User: An arginine in a loop of MsrB, a peptide methionine sulfoxide reductase, meets two acidic side chains of this nanobody. What surrounds it?

Target: MSEKVQKSEHEWQQQLTPEQYRVTREKGTERPFTGDYQVSDEQGIYHCVCCGAPLFENEHKFDAGCGWPSFDRPLADASIEEHLDTSHGMRRIEVTCRRCDSHLGHVFPDGPQDTTGLRYCINSVSLDFHPGE

Starting nanobody: QVQLQESGGGLVQAGGSLRLSCAVSGSTLRYYFMDWYRQAPGKQRELVASLFVTGLKDYADSVKGRFTITRDNAKNTVYLQMNSLKPEDTAVYYCHAERVPIGPFARSGDYWGQGTQVTVSS

The predicted pose of the binder on its target:
């Protein structure tokens, strides 16, 4: 189990851009089609923007047409947690970073059926892409 | 049309076990939150266990460690394994399905089974 990363809200605000803070620490959602979720076809690992934990890889990314980066699965042994989210009158599954509790997005059952059937719909500002990993 | 059919209830002595089944027809269960609720006489219906599409499970504190929710996608069926049963587990148990909303305005329909009686004698 990875060691938890805990920081004060002030410390996070010093480290993160306002939009990164709003999404990851205040559970905001980036506007669709505004994030920089298409880097290239280059292989690499998407890390938690807050704590650096490896979460997703480009091989599992697919075009869902929804305006946010989408993955059919997290990395094996990724520091991902799933939580019931009843906000906005809906029951959804929130996805967070287990290591630092960063809000990442949600997971849905309408992903590619020839793989997992799942769509991890992740805010691009919650991720930091490391090419070549 | 989605339909839920429970089975497996009955009378059991305290300390015993039962396995409830909930067969789903009319849709594949992978699109749904699947829940077990129970209602004892004179009490409100309470959530007992939930199984999310990702395999995430959640339980009421009163049943943690004793009850296990599972599913069999090939049989389109959800189960509730109930071990170490106590008289206070006596209730009608209901299977419940709630569709996972895919879009921001998708209306979640929910569906209930007819219920199956579980009676735990002391």
């Amino acid at each position: 189990m990875s060691e938890k990363v805990q920081k004060s809200e002030h410390e996070w605000q010093q480290q993160l851009t306002p939009e990164q803070y709003r999404v990851t620490r205040e559970k905001g959602t980036e506007r669709p089609f505004t994030g920089d979720y298409q880097v290239s076809d280059e292989q690499g690992i998407y890390h938690c923007v807050c704590c650096g934990a490896p979460l997703f890889e480009n091989e599992h990314k697919f075009d869902a047409g929804c305006g946010w980066p989408s993955f059919d699965r997290p990395l094996a042994d990724a520091s991902i947690e799933e939580h019931l989210d009843t906000s906005h009158g809906m029951r959804r599954i929130e996805v967070t970073c287990r290591r630092c509790d960063s809000h990442l997005g949600h997971v849905f059952p309408d992903g590619p059926q020839d793989t997992t059937g799942l769509r991890y719909c992740i805010n691009s500002v919650s991720l930091d892409f490391h090419p070549g990993e | 049309q989605v339909q839920l059919q429970e089975s497996g209830g009955g009378l059991v002595q305290a300390g015993g076990s039962l396995r409830l089944s909930c067969a789903v027809s009319g849709s594949t269960l992978r699109y749904y939150f699947m829940d077990w609720y129970r209602q004892a006489p004179g009490k409100q219906r309470e959530l007992v266990a939930s199984l999310f599409v990702t395999g995430l499970k959640d339980y009421a504190d009163s049943v943690k460690g004793r009850f296990t929710i599972t599913r069999d996608n090939a049989k389109n069926t959800v189960y509730l394994q109930m071990n170490s049963l106590k008289p206070e587990d006596t209730a009608v148990y209901y299977c419940h399905a709630e569709r996972v909303p895919i879009g921001p305005f998708a209306r979640s329909g929910d569906y209930w089974g007819q219920g199956t009686q579980v009676t735990v004698s002391s």

Advisor: That is the target's Arg91, paired with the nanobody's Asp35 and Glu98, numbering each chain sequentially. Nearby on MsrB lie Glu82, Ile93, Phe108 and Pro109. All structures and binding effects here come from computation, not experiment.

User: Each step alters the template, the best nanobody so far. Val100 touches target Pro109, Pro101 touches Met90, and Arg99 has no steady partner. Do Arg99→Lys, Val100→Ala and Pro101→Gly make a stronger binder?

Advisor: No, a weaker one is predicted. Ala100 still meets Pro109, while Gly101 trades Met90 for a backbone hydrogen bond with Arg91. Reduced nonpolar contact may be the cost, but no single substitution is isolated.

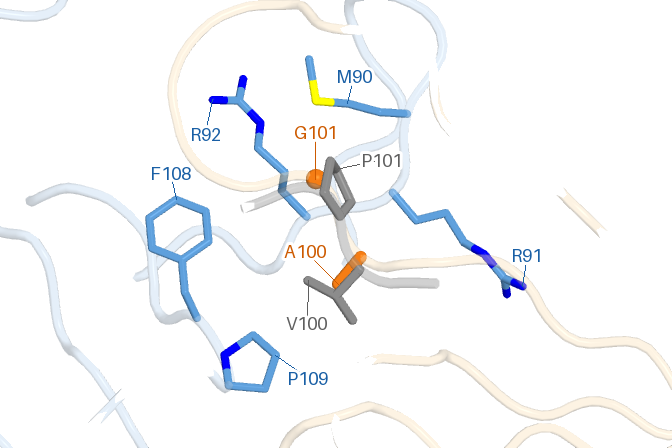
Pro101→Gly and Val100→Ala near Met90, Arg91 and Pro109, with old side chains gray, new ones orange and target residues blue. These views use one predicted model apiece and draw its polar contacts as dashes; the text counts only contacts that most of the models share.

User: Tyr31 rests on target Pro109, and Phe33 on Arg91, Arg92 and Ile93. Should I expect Tyr31→Ser with Phe33→Asn to leave binding intact, or change it?

Advisor: Expect a large change for the worse, with no reliable binding pose. Small polar groups probably cannot replace the rings' broad surfaces.

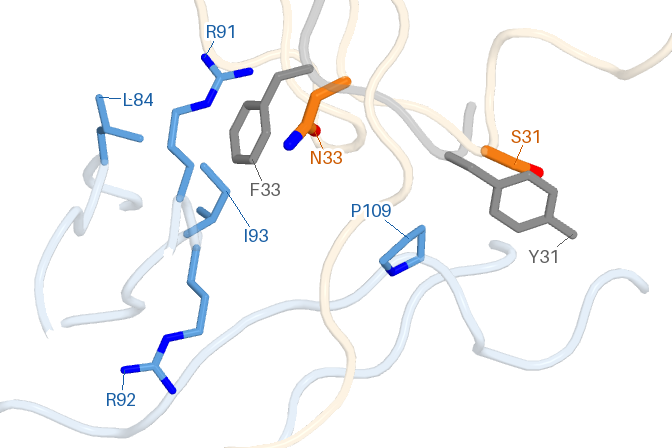
Phe33→Asn and Tyr31→Ser beside target Arg91, Ile93 and Pro109.

User: Asp35 and Glu98 form salt bridges with target Arg91, which Ser50 grazes. Do Asp35→Asn, Ser50→Asn and Glu98→Asp improve binding, or are they a liability?

Advisor: They are a severe predicted liability, leaving the pose uncertain. Neutralizing one acid and shortening the other may leave Arg91 poorly held.

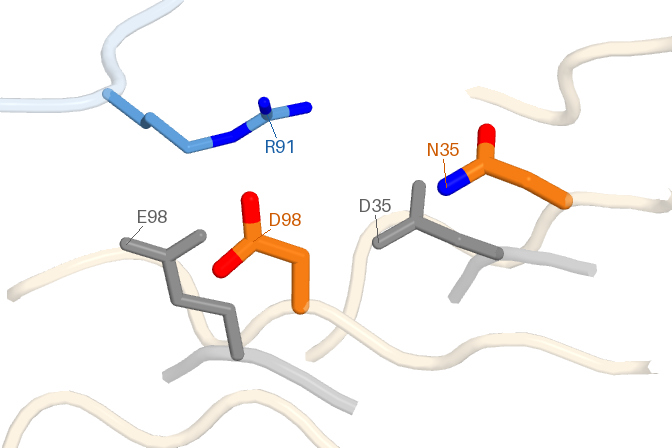
Glu98→Asp and Asp35→Asn around target Arg91.

User: Arg30 hydrogen-bonds to target Gln113 and Pro109's backbone, Phe33 covers Arg91 through Ile93, and Ile102 meets Phe108 and Asp110. Is the Arg30→Tyr, Phe33→Ala, Ile102→Phe variant stronger?

Advisor: No, it is modelled as far weaker, without a dependable pose. Losing Phe33's ring is again a suspect, though the other substitutions could contribute.

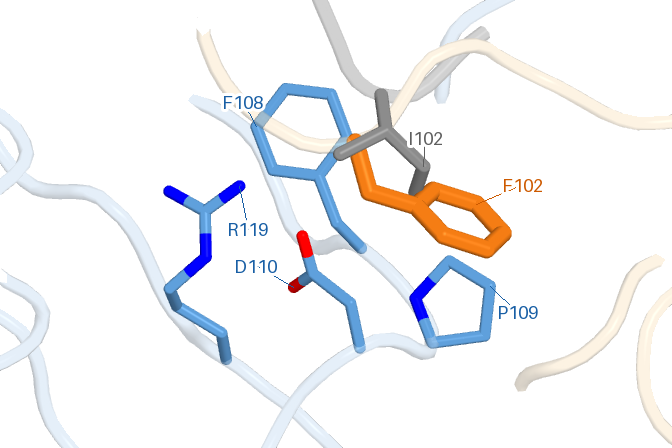
Ile102→Phe near target Phe108, Pro109 and Asp110.

User: Would Arg30→Tyr, Tyr31→Asn and His96→Tyr leave binding intact? Arg30 and Tyr31 both engage target Pro109, and His96 only brushes Arg91.

Advisor: Predicted binding worsens sharply, and no pose is convincing. Phe33 is unchanged here, so the contacts around Pro109 may matter too, unless Tyr96 crowds Arg91.

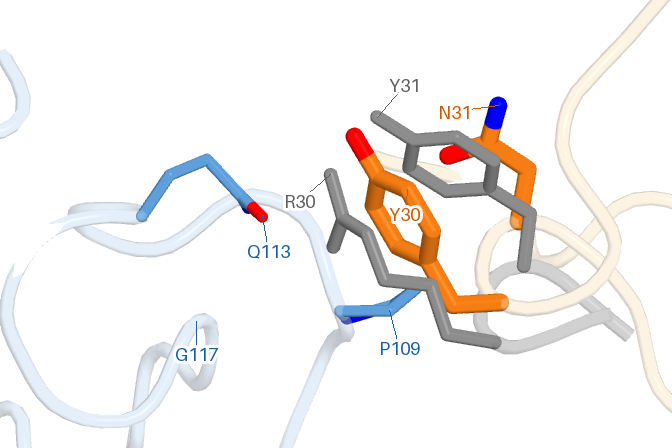
Arg30→Tyr and Tyr31→Asn near target Pro109 and Gln113.

User: Do Asp35→Gly, Phe52→Ala and Ile102→Leu help or hurt? The old residues contact target Arg91, Ile93, and Phe108 with Asp110, respectively.

Advisor: They hurt badly in the prediction, which settles on no trustworthy pose. Removing a salt bridge and an aromatic ring together probably strips away too much.

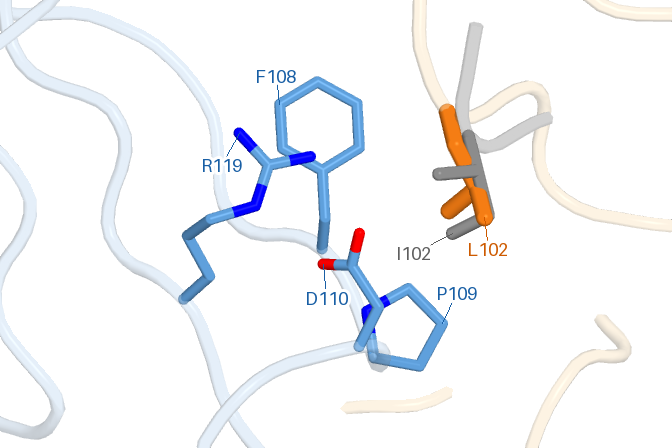
Ile102→Leu beside target Phe108 and Asp110.

User: Phe52 lies against target Ile93, Pro101 against Met90, and Ile102 against Phe108 and Asp110. Do Phe52→Trp, Pro101→Gly and Ile102→Leu beat the template?

Advisor: Yes, predicted binding is stronger, and this becomes the template. Trp52 spans Glu82, His83, Leu84 and Ile93, Gly101 bonds backbone to backbone with Arg91, and Leu102 keeps Phe108. The nanobody's Ser50 also gains a hydrogen bond to Arg91. The larger ring plausibly covers the strands better, though credit is shared.

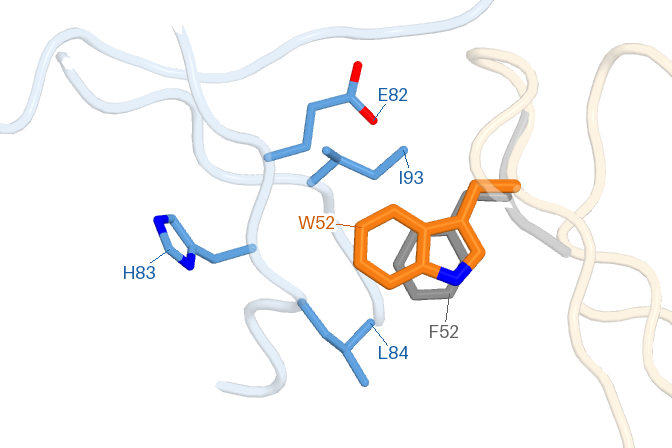
Phe52→Trp against target Glu82, His83, Leu84 and Ile93.

User: Glu98 has its salt bridge to target Arg91, Arg99 skims that residue, and Gly109 lacks a steady partner. Should I expect Glu98→Gln, Arg99→Lys and Gly109→Pro to change binding?

Advisor: Yes, expect a change for the better, and all three carry forward. Gln98 hydrogen-bonds to Arg91, so this position apparently needs reach more than charge. Lys99 and the nanobody's new Pro109 make little or no contact, but the proline might stiffen CDR3.

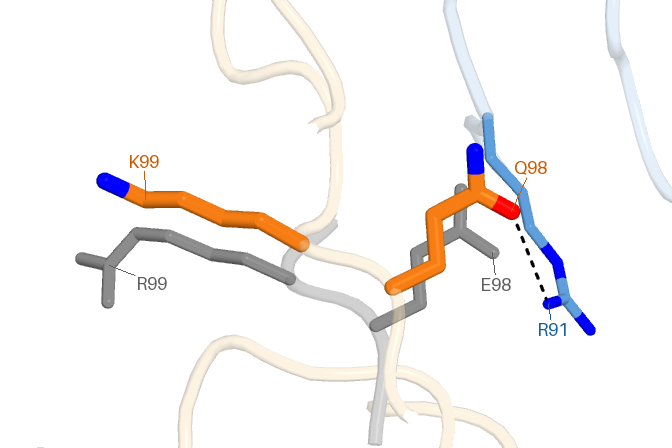
Glu98→Gln and Arg99→Lys near target Arg91.

User: Gly103 lightly contacts target Met90, Arg92 and Phe108. Ser108 leans on Met90 and hydrogen-bonds to Arg91's backbone. Are Gly103→Asp and Ser108→Ala an improvement or a liability?

Advisor: A predicted liability. Asp103 just brushes Met90, and Ala108 just brushes Gly89. Losing the serine's hydrogen bond is a likely cause.

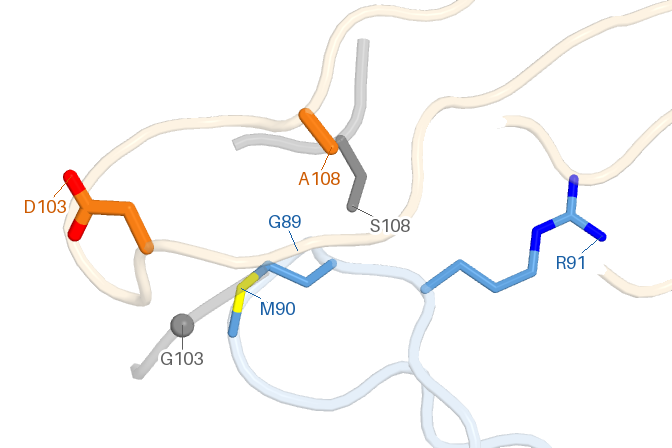
Ser108→Ala and Gly103→Asp near target Gly89, Met90 and Arg91.

User: Phe33 now touches target Leu84 as well as Arg91 through Ile93, and Ser108 holds Met90 and Arg91. Is the Phe33→Tyr, Ser108→Ile variant stronger?

Advisor: No, it is computed to be far weaker, with no credible pose. The added hydroxyl may not fit at position 33, and isoleucine cannot make the serine's side-chain bond.

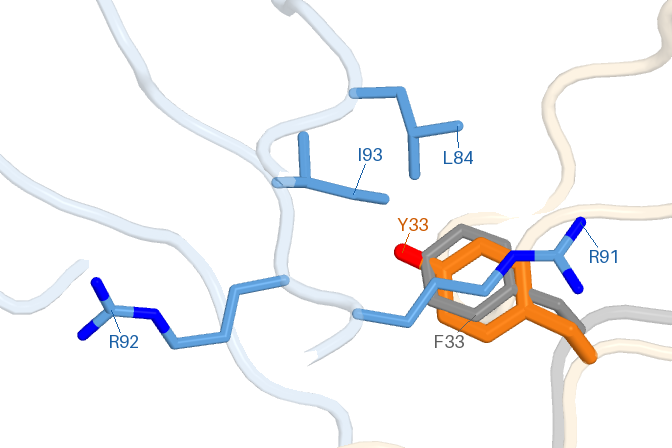
Phe33→Tyr among target Leu84, Arg91, Arg92 and Ile93.

User: Thr54 hydrogen-bonds to target Glu82 and touches Ile93 and Val107, while Gly101 pairs with Arg91's backbone. Would Thr54→Ser and Gly101→Thr leave binding intact?

Advisor: They change predicted binding for the worse. Ser54 keeps the hydrogen bond but loses the nonpolar contacts, while Thr101 adds contacts with Met90, Arg91 and Arg92. The missing methyl group at 54 may outweigh those gains.

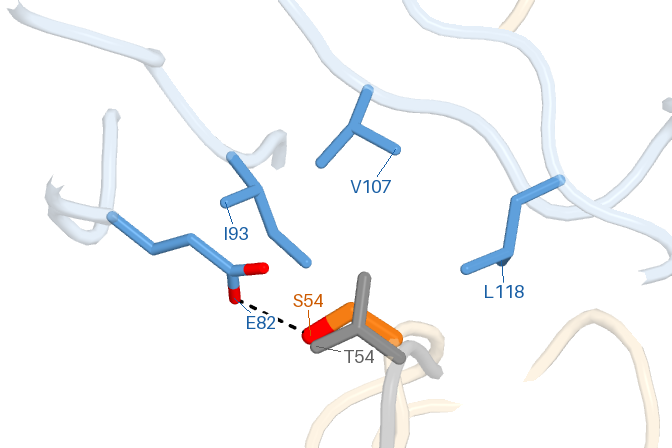
Thr54→Ser beside target Glu82, Ile93, Val107 and Leu118.

User: Leu56 rests against target Glu82, and Phe105 has no lasting contact. Do Leu56→Arg and Phe105→Gly help or hurt?

Advisor: They improve predicted binding and join the template. Arg56 hydrogen-bonds to Glu82's backbone, and a polar group may suit this acidic spot better than leucine. Gly105 stays off the target, so contacts cannot explain any effect it has.

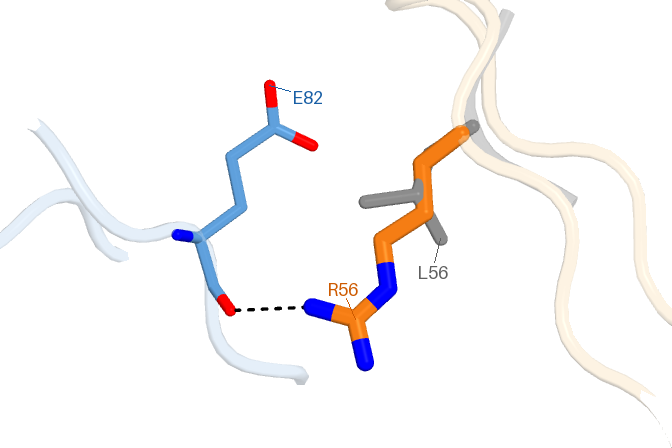
Leu56→Arg next to target Glu82.

User: Arg30 touches target Gln113, Phe33 sits among Leu84 and Arg91 through Ile93, and Thr54 bonds to Glu82. Do Arg30→His, Phe33→Leu and Thr54→Pro give a stronger binder?

Advisor: No, a much weaker one is predicted, and its pose is doubtful. Leucine lacks the flat ring, and proline lacks the hydroxyl and could distort CDR2. Any of the three might be responsible.

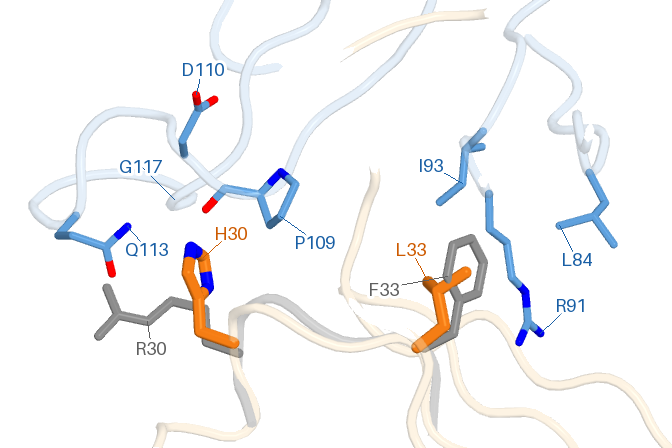
Arg30→His and Phe33→Leu, overlaid on the template's pose, near target Leu84, Arg91, Ile93 and Gln113.

User: Neither Asp58 nor Pro104 steadily contacts the target. Should I expect Asp58→Glu and Pro104→Gly to leave binding intact, or change it?

Advisor: Expect it to stay about the same, so the template stands. Both new residues remain off the interface, which probably explains the tolerance, although nanobody Arg107 and Ser108 pick up contacts with target Gly89.

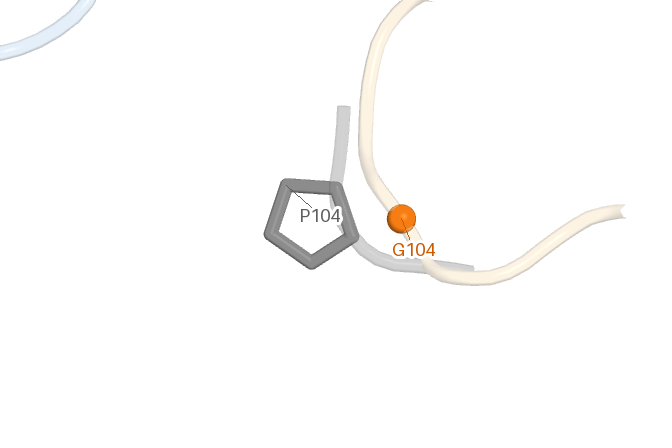
Pro104→Gly, with no target residue close enough to draw.

User: Arg56 bonds to target Glu82's backbone, and Val100 touches Pro109. Are Arg56→Lys and Val100→Trp an improvement or a liability?

Advisor: A large predicted liability. Lys56 only grazes Glu82, while Trp100 spreads over Ile93, Val107, Phe108 and Pro109. Despite those added contacts, the bulky ring may fit poorly, and the lost hydrogen bond may cost as well.

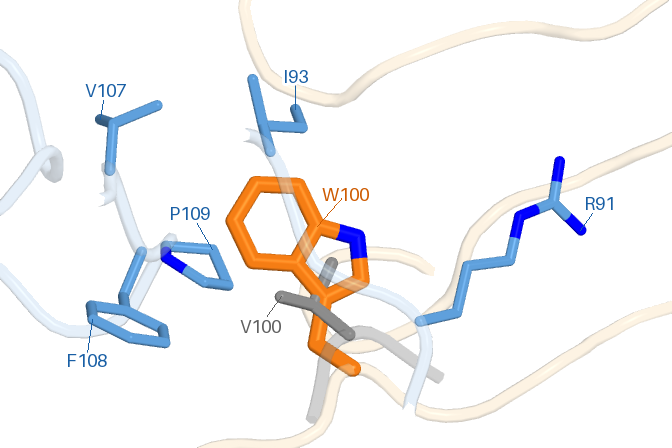
Val100→Trp near target Ile93, Val107, Phe108 and Pro109.

User: Tyr31 lies on target Pro109 and Asp110, and His96 is at the edge of Arg91. Is the Tyr31→Gly, His96→Asp variant stronger?

Advisor: No, it is predicted to be far weaker. Gly31 hardly reaches Pro109, Asp96 finds no steady partner, and nanobody Ser50 loses its bond to Arg91. Removing the tyrosine ring is a plausible cause, as in the earlier steps that replace it.

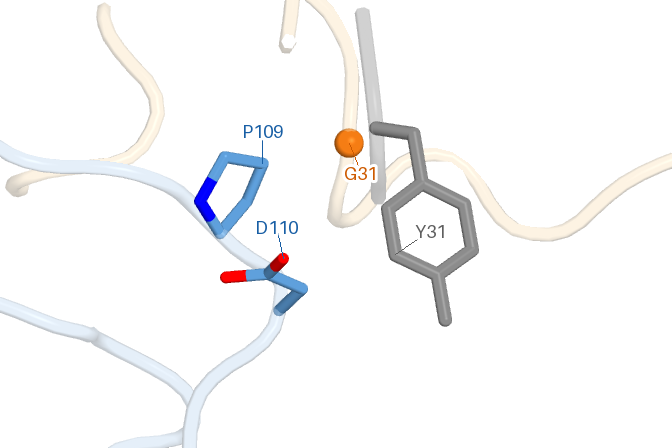
Tyr31→Gly beside target Pro109 and Asp110.

User: Which design is best overall, and what does this target want?

Advisor: The best carries Phe52→Trp, Leu56→Arg, Glu98→Gln, Arg99→Lys, Pro101→Gly, Ile102→Leu, Phe105→Gly and Gly109→Pro. It is predicted to bind far better than the start, with a confidently modelled interface.

Final nanobody: QVQLQESGGGLVQAGGSLRLSCAVSGSTLRYYFMDWYRQAPGKQRELVASLWVTGRKDYADSVKGRFTITRDNAKNTVYLQMNSLKPEDTAVYYCHAQKVGLGPGARSPDYWGQGTQVTVSS

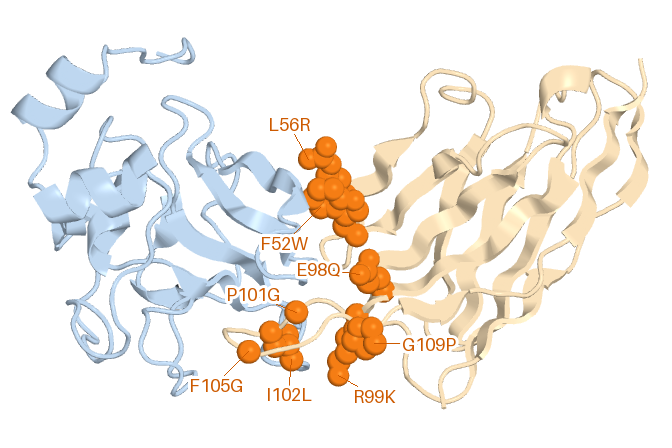
The final complex, with the target pale blue, the nanobody pale orange and side chains that differ from the start as orange spheres.

The predictions favor surrounding target Arg91 with polar partners: the nanobody's Asp35 for a salt bridge, Ser50 and Gln98 for hydrogen bonds, and Gly101 and Ser108 for its backbone. They favor aromatic cover over target Leu84 and Ile93, from Phe33 and Trp52, and over Pro109, from Tyr31. Target Glu82 suits hydrogen bonds from Thr54 and Arg56, while Phe108 and Pro109 suit the medium-sized aliphatic side chains of Val100 and Leu102. Arg30 is best kept beside target Gln113.

They disfavor shrinking those rings, removing the acid at 35 or the hydroxyls at 54 and 108, and putting a bulky ring at 100. Because every step combines substitutions, each preference for a single position remains an inference.